# Shaping a minibinder against an Acidianus infernus protein

The target is a nucleoside phosphorylase domain-containing protein from Acidianus infernus. Its binding site consists of a beta strand and the helices on either side.

Target sequence: MHRIAQLHRRLKLLVRLKSLVLILIGNGVKLILRYGTAGSLNEKIKVGSYFIPIGVTHHDKSSLYQIIREDIMPALSPDLELAYKLYYFLKSQGLEVNYGTLFQSDDFYSEIHLKFDDAVDMESGTIFLLSKIHGIRSASLLIIANYKGKWINYEEIYRRDSEKVLDFLINFV

The starting design is a 75-residue minibinder: MSDEEQKAEYALQFTDGGRIVLFAIVPSLKVGIKIKKEIVDEFADENSKDKWKKLVNGEPDDDYPYTLELRKVKN

A model of the two together, with the target as the first chain:
Amino acid sequence: MHRIAQLHRRLKLLVRLKSLVLILIGNGVKLILRYGTAGSLNEKIKVGSYFIPIGVTHHDKSSLYQIIREDIMPALSPDLELAYKLYYFLKSQGLEVNYGTLFQSDDFYSEIHLKFDDAVDMESGTIFLLSKIHGIRSASLLIIANYKGKWINYEEIYRRDSEKVLDFLINFV
Amino acid sequence: MSDEEQKAEYALQFTDGGRIVLFAIVPSLKVGIKIKKEIVDEFADENSKDKWKKLVNGEPDDDYPYTLELRKVKN
Repeated sequence: MHRIAQLHRRLKLLVRLKSLVLILIGNGVKLILRYGTAGSLNEKIKVGSYFIPIGVTHHDKSSLYQIIREDIMPALSPDLELAYKLYYFLKSQGLEVNYGTLFQSDDFYSEIHLKFDDAVDMESGTIFLLSKIHGIRSASLLIIANYKGKWINYEEIYRRDSEKVLDFLINFV
Repeated sequence: MSDEEQKAEYALQFTDGGRIVLFAIVPSLKVGIKIKKEIVDEFADENSKDKWKKLVNGEPDDDYPYTLELRKVKN
């Protein structure tokens, strides 16, 4: 029961994320930081750690194709300076953080298929694509919430660190 | 707005069930208020408009666990 409700909420967020980002861009926002969750695909990327994607893999027939409407596979990456400074800020706070490649899944159940990426989420590539198209800066900061179907209570990590992340962002701009 | 207020930025925090899922840096309070209005106009339907108005002002409920907050960035 709660898995169906959780999935329904994730699907609503995905539909609304594109619209939210476009509203932000249309109002002159120049910087967006996703602060969310991902699953680990790499045993070295431990549950409870932070992950910063530096590249995003997507299927050739993914929902991202519908945004660009071209026969081109877009390169999906964050703003380098933002991602770099965020990584070292988190290390300076004594937090475990890794970087690597991320698979953006269109379907919650499909995220297990790929074995070469380090992590999986459903949102980061969409933010990077929209940012590239519209000339704004973005990055993604992900709490690794699960590995091989084992989940943690990641809300404590948000509660512990969210003000630190906000303080970083305020000082970056 | 004064020149100092135009340089002062606001952080927008979009949350899901008390978890922050997105930060954005917004150039002014006026822009932040406009973003809130546009979110209500885009996301609400006839059955959810009053709930979305409350949510963009930090009052979530069980059916719509999203909130949006603006915080002034201290310079």

All structures and binding outcomes here are computer predictions, not measurements. Each candidate makes substitutions in the running best binder and is compared with it.

## The binder's second strand and its surroundings

In the starting binder, Leu22 on the second strand rests against target Ile32, and Pro65, in a loop, against target Arg9. What's the verdict on p.Leu22Val with p.Pro65Leu? Neutral: predicted binding is about unchanged. Val22 meets target Leu20 instead, while Leu65 stays on target Arg9. One hydrophobic contact probably stands in for another.

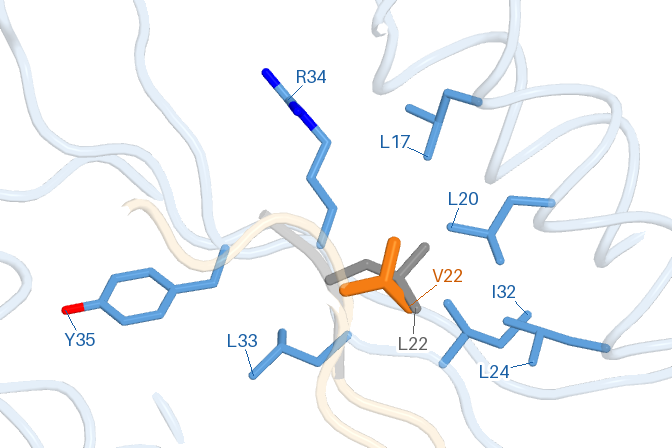
The p.Leu22Val substitution, with the old side chain gray, the new one orange, and target residues including Leu20 and Ile32 blue. Only one of the repeated predictions is pictured each time, with dashes for its possible hydrogen bonds; the text follows the consensus of the predictions, so the two can differ.

Binder Gly17, in a loop, grazes target Glu155, and Glu38 on the second helix hydrogen-bonds to target Asn27. Is it true that a candidate with p.Gly17Lys and p.Glu38Leu binds about as well as the running best? True, in the prediction. Lys17 lands near the like charge of target Arg9, and Leu38 leans on target Ile23. The new packing may offset the repulsion and the lost bond.

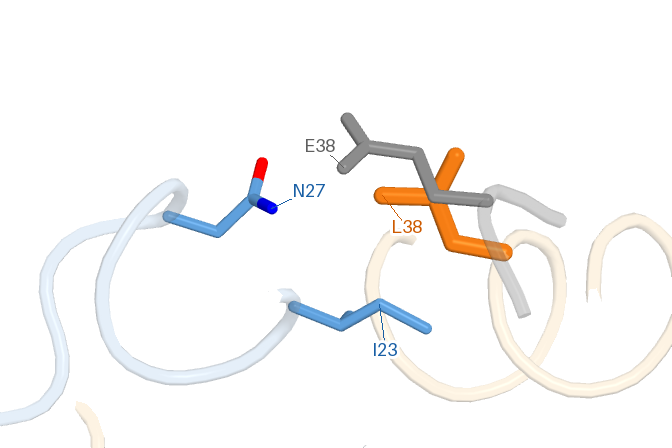
The p.Glu38Leu substitution beside target Ile23 and Asn27.

Binder Val21 makes a backbone hydrogen bond with target Tyr35, while Lys34 on the second helix bonds to target Asn27. Is p.Val21Thr with p.Lys34Leu an upgrade or a downgrade? Neither; it is a sideways move in computed binding. Thr21 keeps the backbone bond and, being beta-branched like valine, should suit a strand. Leu34 only brushes target Asn27, suggesting that the lysine's bond adds little.

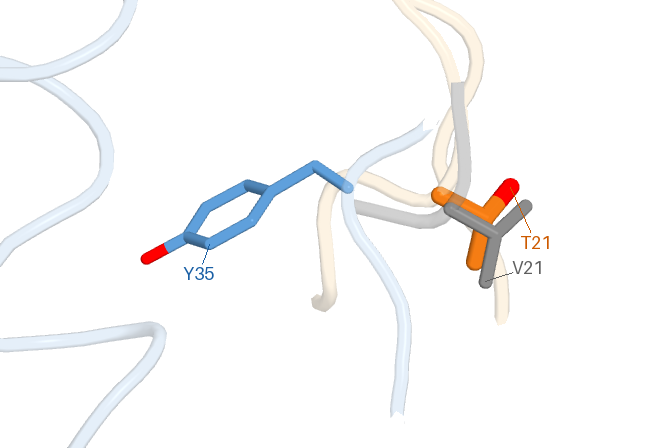
The p.Val21Thr substitution beside target Tyr35.

Binder Leu22 touches target Ile32, and Tyr66 on the third strand hydrogen-bonds to the backbone of target Arg9. Do p.Leu22Arg and p.Tyr66Phe strengthen the binder's hold? No, predicted binding stays roughly where it is. Arg22 reaches target Leu17 and forms a salt bridge with target Glu123, while Phe66 meets target Leu20. Losses elsewhere, including binder Ile25's backbone bond to target Leu31, may cancel these gains.

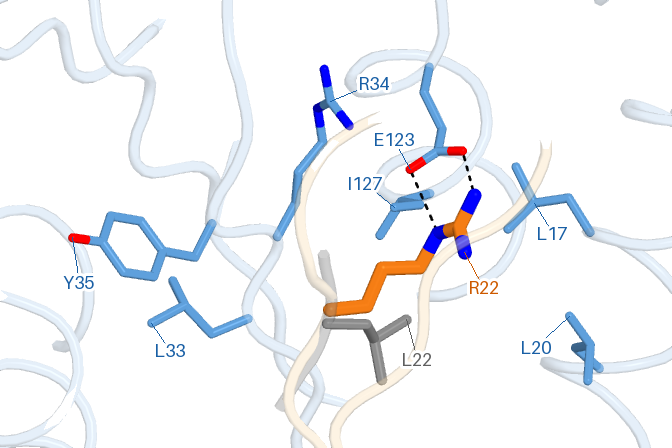
The p.Leu22Arg substitution with target residues including Leu17, Leu20 and Glu123.

Binder Arg19, early in the second strand, lies against target Tyr154 and Tyr158, and binder Glu38 bonds to target Asn27. How would p.Arg19Ile with p.Glu38Leu change the interaction? It is predicted to make little difference. Ile19 only skims target Arg10 and Tyr158, and Leu38 again finds target Ile23. Either the arginine's contacts are dispensable or the leucine makes up for them.

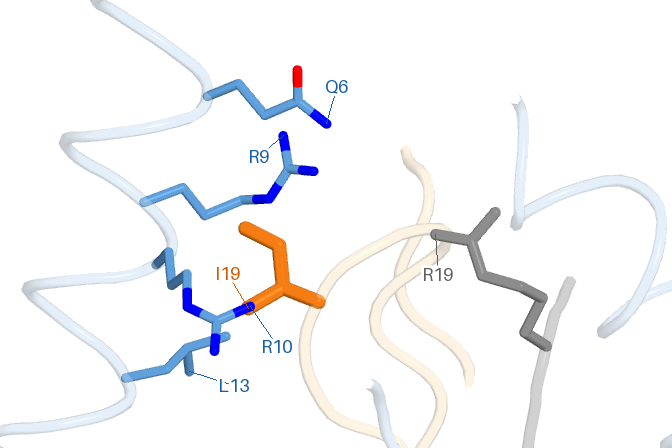
The p.Arg19Ile substitution near target Gln6, Arg9, Arg10 and Leu13, with the old binder laid onto the new pose.

Along the strand from Arg19 and its two target tyrosines, binder Ala24 nestles against target Leu24 and Val29. What's the verdict on p.Arg19Leu with p.Ala24Lys? Unfavourable, with far weaker predicted binding. This candidate cannot be placed reliably on the target, so its contacts are unknown. Since position 19 tolerates isoleucine, the likelier cause is Lys24, a long, charged side chain in a small hydrophobic space. The starting design remains the running best.

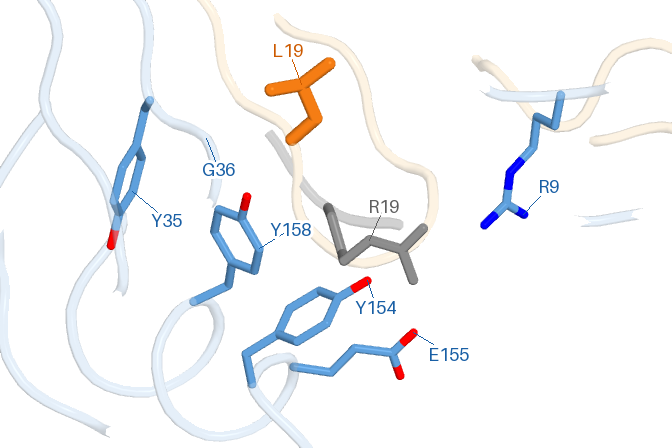
The p.Arg19Leu substitution near target Tyr154, Glu155 and Tyr158, with the candidate laid onto the earlier design's pose.

## The strand pairing and the target's C-terminal helix

Binder Arg19 lies on target Tyr154 and Tyr158, binder Val26 grazes target Val29, and Glu69 on the binder's third strand has no lasting target contact. Is it true that p.Arg19Lys, p.Val26Ala and p.Glu69Arg leave binding about equal? False; this candidate is predicted to bind better and becomes the running best.

Lys19 keeps both tyrosines and adds target Glu155, whose charge complements its own. Ala26 and Arg69 engage the target no more than their predecessors do, but binder Val73 gains target Val173 and binder Lys74 gains target Ile170. These additions may help, though no single substitution can take the credit.

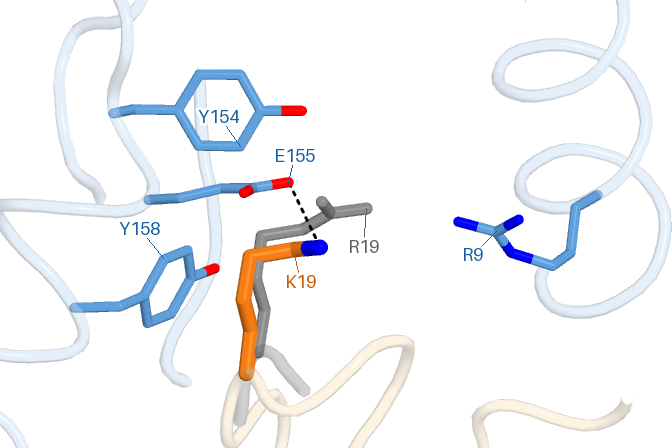
The p.Arg19Lys substitution with target Arg9, Tyr154, Glu155 and Tyr158.

Binder Ile25 pairs its backbone with target Leu31 and tucks its side chain among target Leu31, Leu169 and Val173. In the next loop, binder Pro27 rests on target Gly28. Is p.Ile25Met with p.Pro27Arg an upgrade or a downgrade? A downgrade in predicted binding. Met25 touches target Ile170 and Val173 but loses the backbone bond, and Arg27 hardly reaches target Asn27 and Gly28. Replacing two constrained residues with flexible ones may loosen this end of the strand.

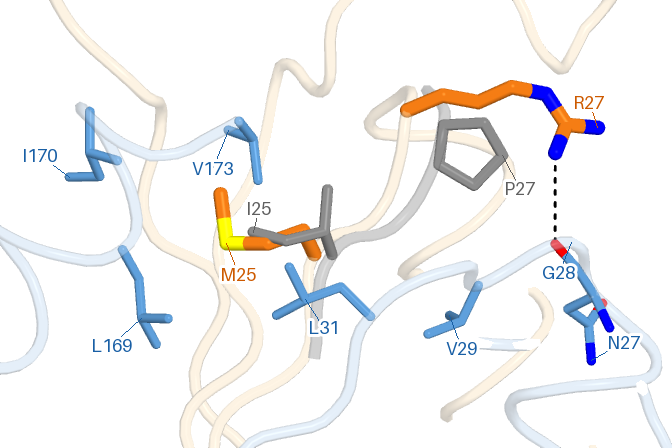
The p.Ile25Met and p.Pro27Arg substitutions with target residues including Gly28, Leu31, Leu169 and Val173.

Binder Gln13, on the first strand, touches target Leu166, and binder Ile20 touches target Tyr35. Do p.Gln13Val and p.Ile20Met strengthen the binder's hold? Yes, computed binding improves, and both are carried forward. Val13 stays on target Leu166, while Met20 reaches target Ser162 and Leu166. Together they plausibly give that leucine a better nonpolar cover.

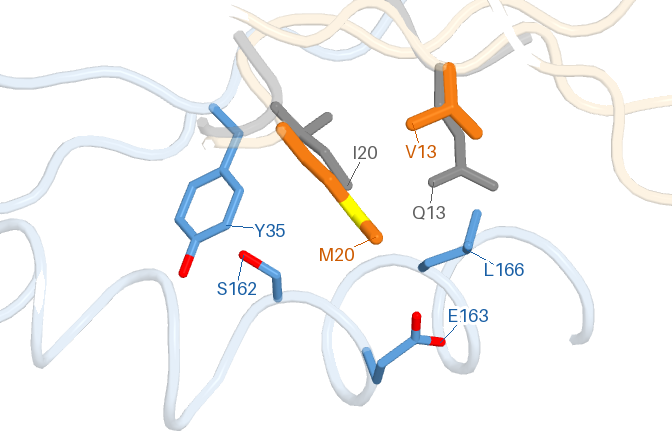
The p.Ile20Met and p.Gln13Val substitutions with target Tyr35, Ser162, Glu163 and Leu166.

Binder Met20 now spans target Ser162 and Leu166, next to Val21's backbone bond with target Tyr35. How would p.Met20Ile with p.Val21Ile change the interaction? The pair is expected to weaken it. Ile21 keeps the bond, while Ile20 touches target Tyr35 and Ser162 but misses Leu166. That fits a role for methionine's reach, although extra bulk at position 21 could also matter.

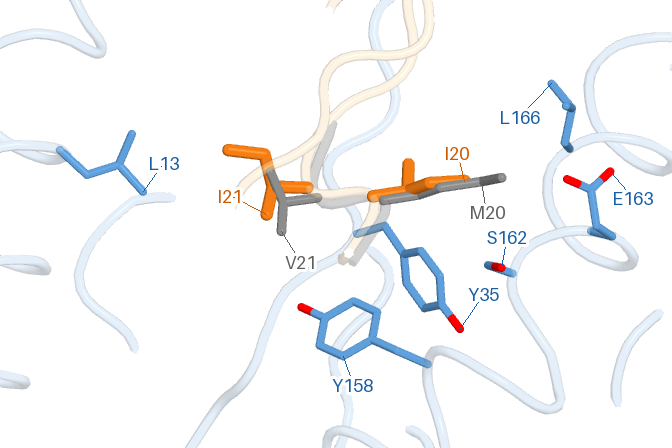
The p.Met20Ile and p.Val21Ile substitutions with target residues including Tyr35, Ser162 and Leu166.

## The target's central strand and flanking helices

Binder Val21 pairs with target Tyr35, while Phe43 on the binder's second helix lies across target Arg16, Ser19 and Leu20. What's the verdict on p.Val21Leu with p.Phe43Leu? Unfavourable, with weaker modelled binding. Leu21 preserves the pairing, but Leu43 retains only target Arg16. The smaller side chain probably covers the helix less well, and leucine may also suit the strand less than valine does.

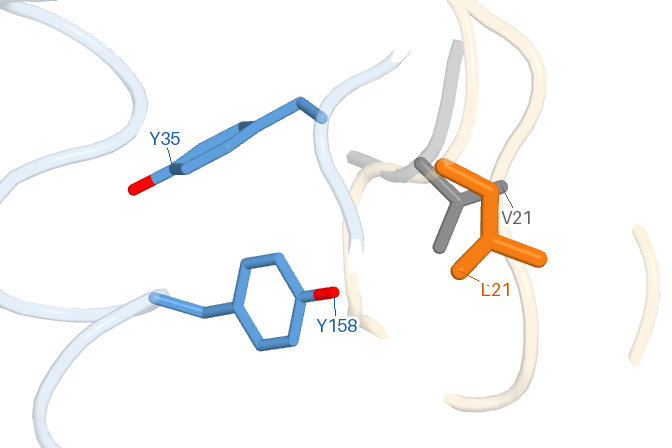
The p.Val21Leu substitution beside target Tyr35 and Tyr158.

Binder Ile25 sits among target Leu31, Leu169 and Val173, while Lys74 in the binder's tail brushes target Ile170 and Asn171. Is it true that a candidate with p.Ile25Val and p.Lys74Arg matches the running best? False; it is predicted to bind worse. Val25 keeps the backbone bond, but its side chain reaches only target Val173, and Arg74 has no persistent partner. Valine is one carbon smaller than isoleucine and may leave the pocket underfilled.

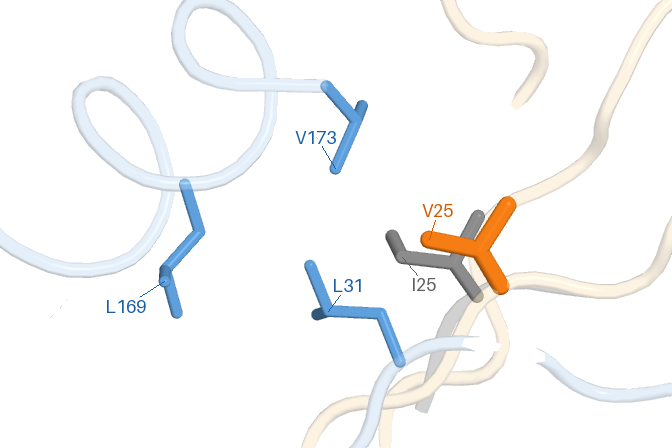
The p.Ile25Val substitution with target Leu31, Leu169 and Val173.

Two binder loop residues border that same Ile25 pocket: Glu9 grazes target Val173, and Val73 rests on target Ile170 and Val173. Is the combination of p.Glu9Leu, p.Ile25Glu and p.Val73Leu an upgrade or a downgrade? A large downgrade in predicted binding. Leu9 makes no lasting contact, and Leu73 keeps valine's partners. Glu25 holds the backbone bond but loses the packing against target Leu31 and Leu169. A charge in these oily surroundings is the likeliest cost.

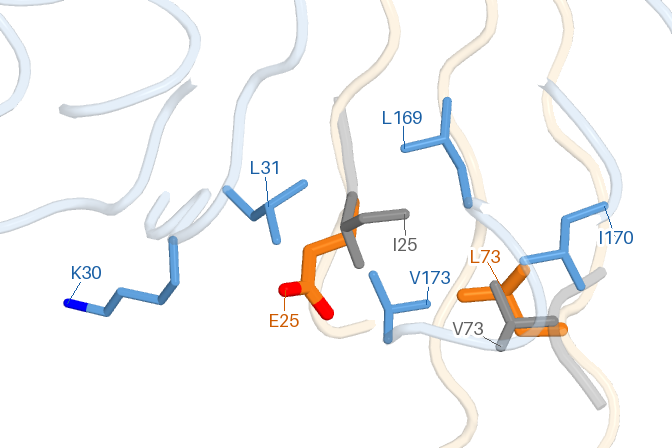
The p.Ile25Glu and p.Val73Leu substitutions with target residues including Leu31, Leu169, Ile170 and Val173.

On the binder, first-strand Phe14 covers target Leu20 and Leu24, Lys19 forms a salt bridge with target Glu155, and Ile25 fills its pocket. Do p.Phe14His, p.Lys19Asn and p.Ile25Ala strengthen the hold? No, computed binding gets far weaker. His14 and Ala25 make only glancing contacts, and the backbone bond at position 25 disappears. Asn19 has a backbone hydrogen bond with target Tyr158 but no salt bridge. Lost hydrophobic packing probably matters, though the three effects cannot be separated.

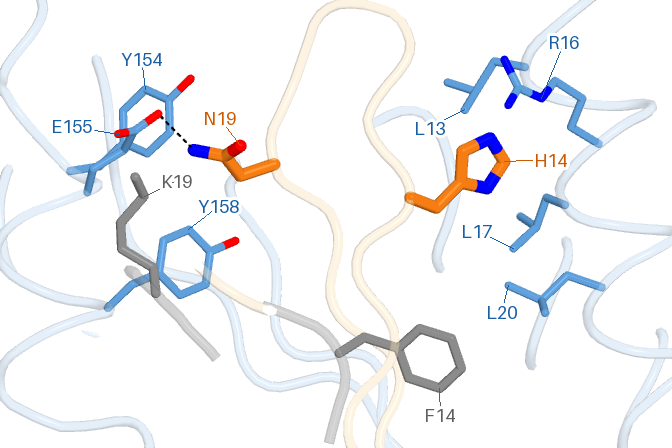
The p.Lys19Asn and p.Phe14His substitutions near target Leu20, Glu155 and Tyr158, with the old binder laid onto the new pose.

Binder Lys19 lies along target Tyr154 and Tyr158 while bridging to target Glu155, and binder Tyr66 now rests on target Leu13. How would p.Lys19Arg with p.Tyr66Phe change the interaction? The pair is predicted to strengthen it, and both are kept.

Arg19 retains the salt bridge and target Tyr158, and Phe66 stays on target Leu13, so the contacts do not readily explain the gain. Shedding a hydroxyl beside a leucine may help, but p.Tyr66Phe brings no net gain in its earlier pairing with p.Leu22Arg, so any benefit may depend on context.

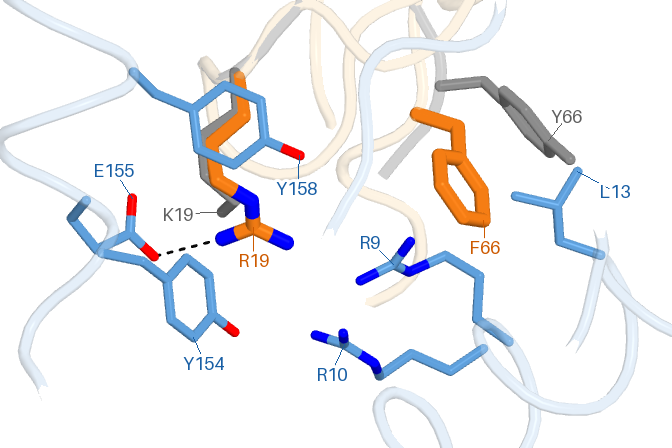
The p.Lys19Arg and p.Tyr66Phe substitutions with target residues including Leu13, Glu155 and Tyr158.

## The interface as a whole

That candidate is the overall best, with far better predicted binding than the start. It carries p.Gln13Val, p.Ile20Met, p.Val26Ala, p.Tyr66Phe and p.Glu69Arg, with position 19 back at arginine.

Final sequence: MSDEEQKAEYALVFTDGGRMVLFAIAPSLKVGIKIKKEIVDEFADENSKDKWKKLVNGEPDDDYPFTLRLRKVKN

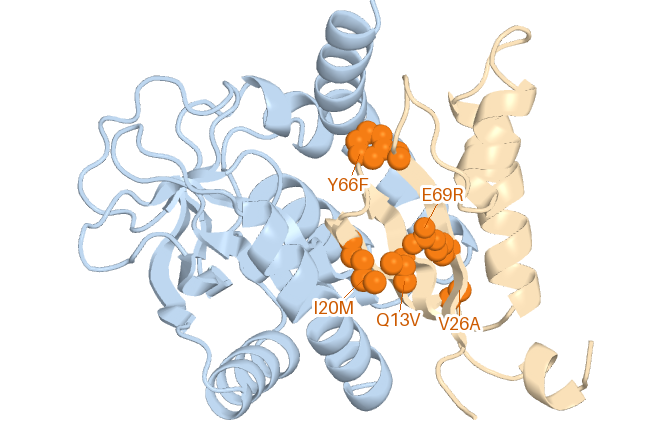
The final complex, with the target pale blue, the binder pale orange, and side chains that differ from the start as orange spheres.

The predictions favour a binder strand whose positions 21, 23 and 25 pair with the backbone of target Tyr35, Leu33 and Leu31. Hydrophobic side chains back up that pairing: binder Phe23, never varied, lies against the target's strand and C-terminal helix, Ile25 fills the neighbouring pocket, and Val13 and Met20 cover target Leu166.

On the target's N-terminal helix, the favoured design places phenylalanines at binder positions 14, 43 and 66, alongside Ile35 and Ile39. Its salt bridges join binder Arg19 to target Glu155 and binder Arg71 to target Glu163. Binder positions 22, 34 and 38 appear more forgiving.

Because substitutions come in groups, the cautions are inferences. The predictions argue against a long, charged residue at binder position 24, smaller side chains at 14 and 43, and larger ones at 21. Most consistently, they favour keeping Ile25: every candidate that replaces it, whether with methionine, valine, glutamate or alanine, is predicted to bind worse.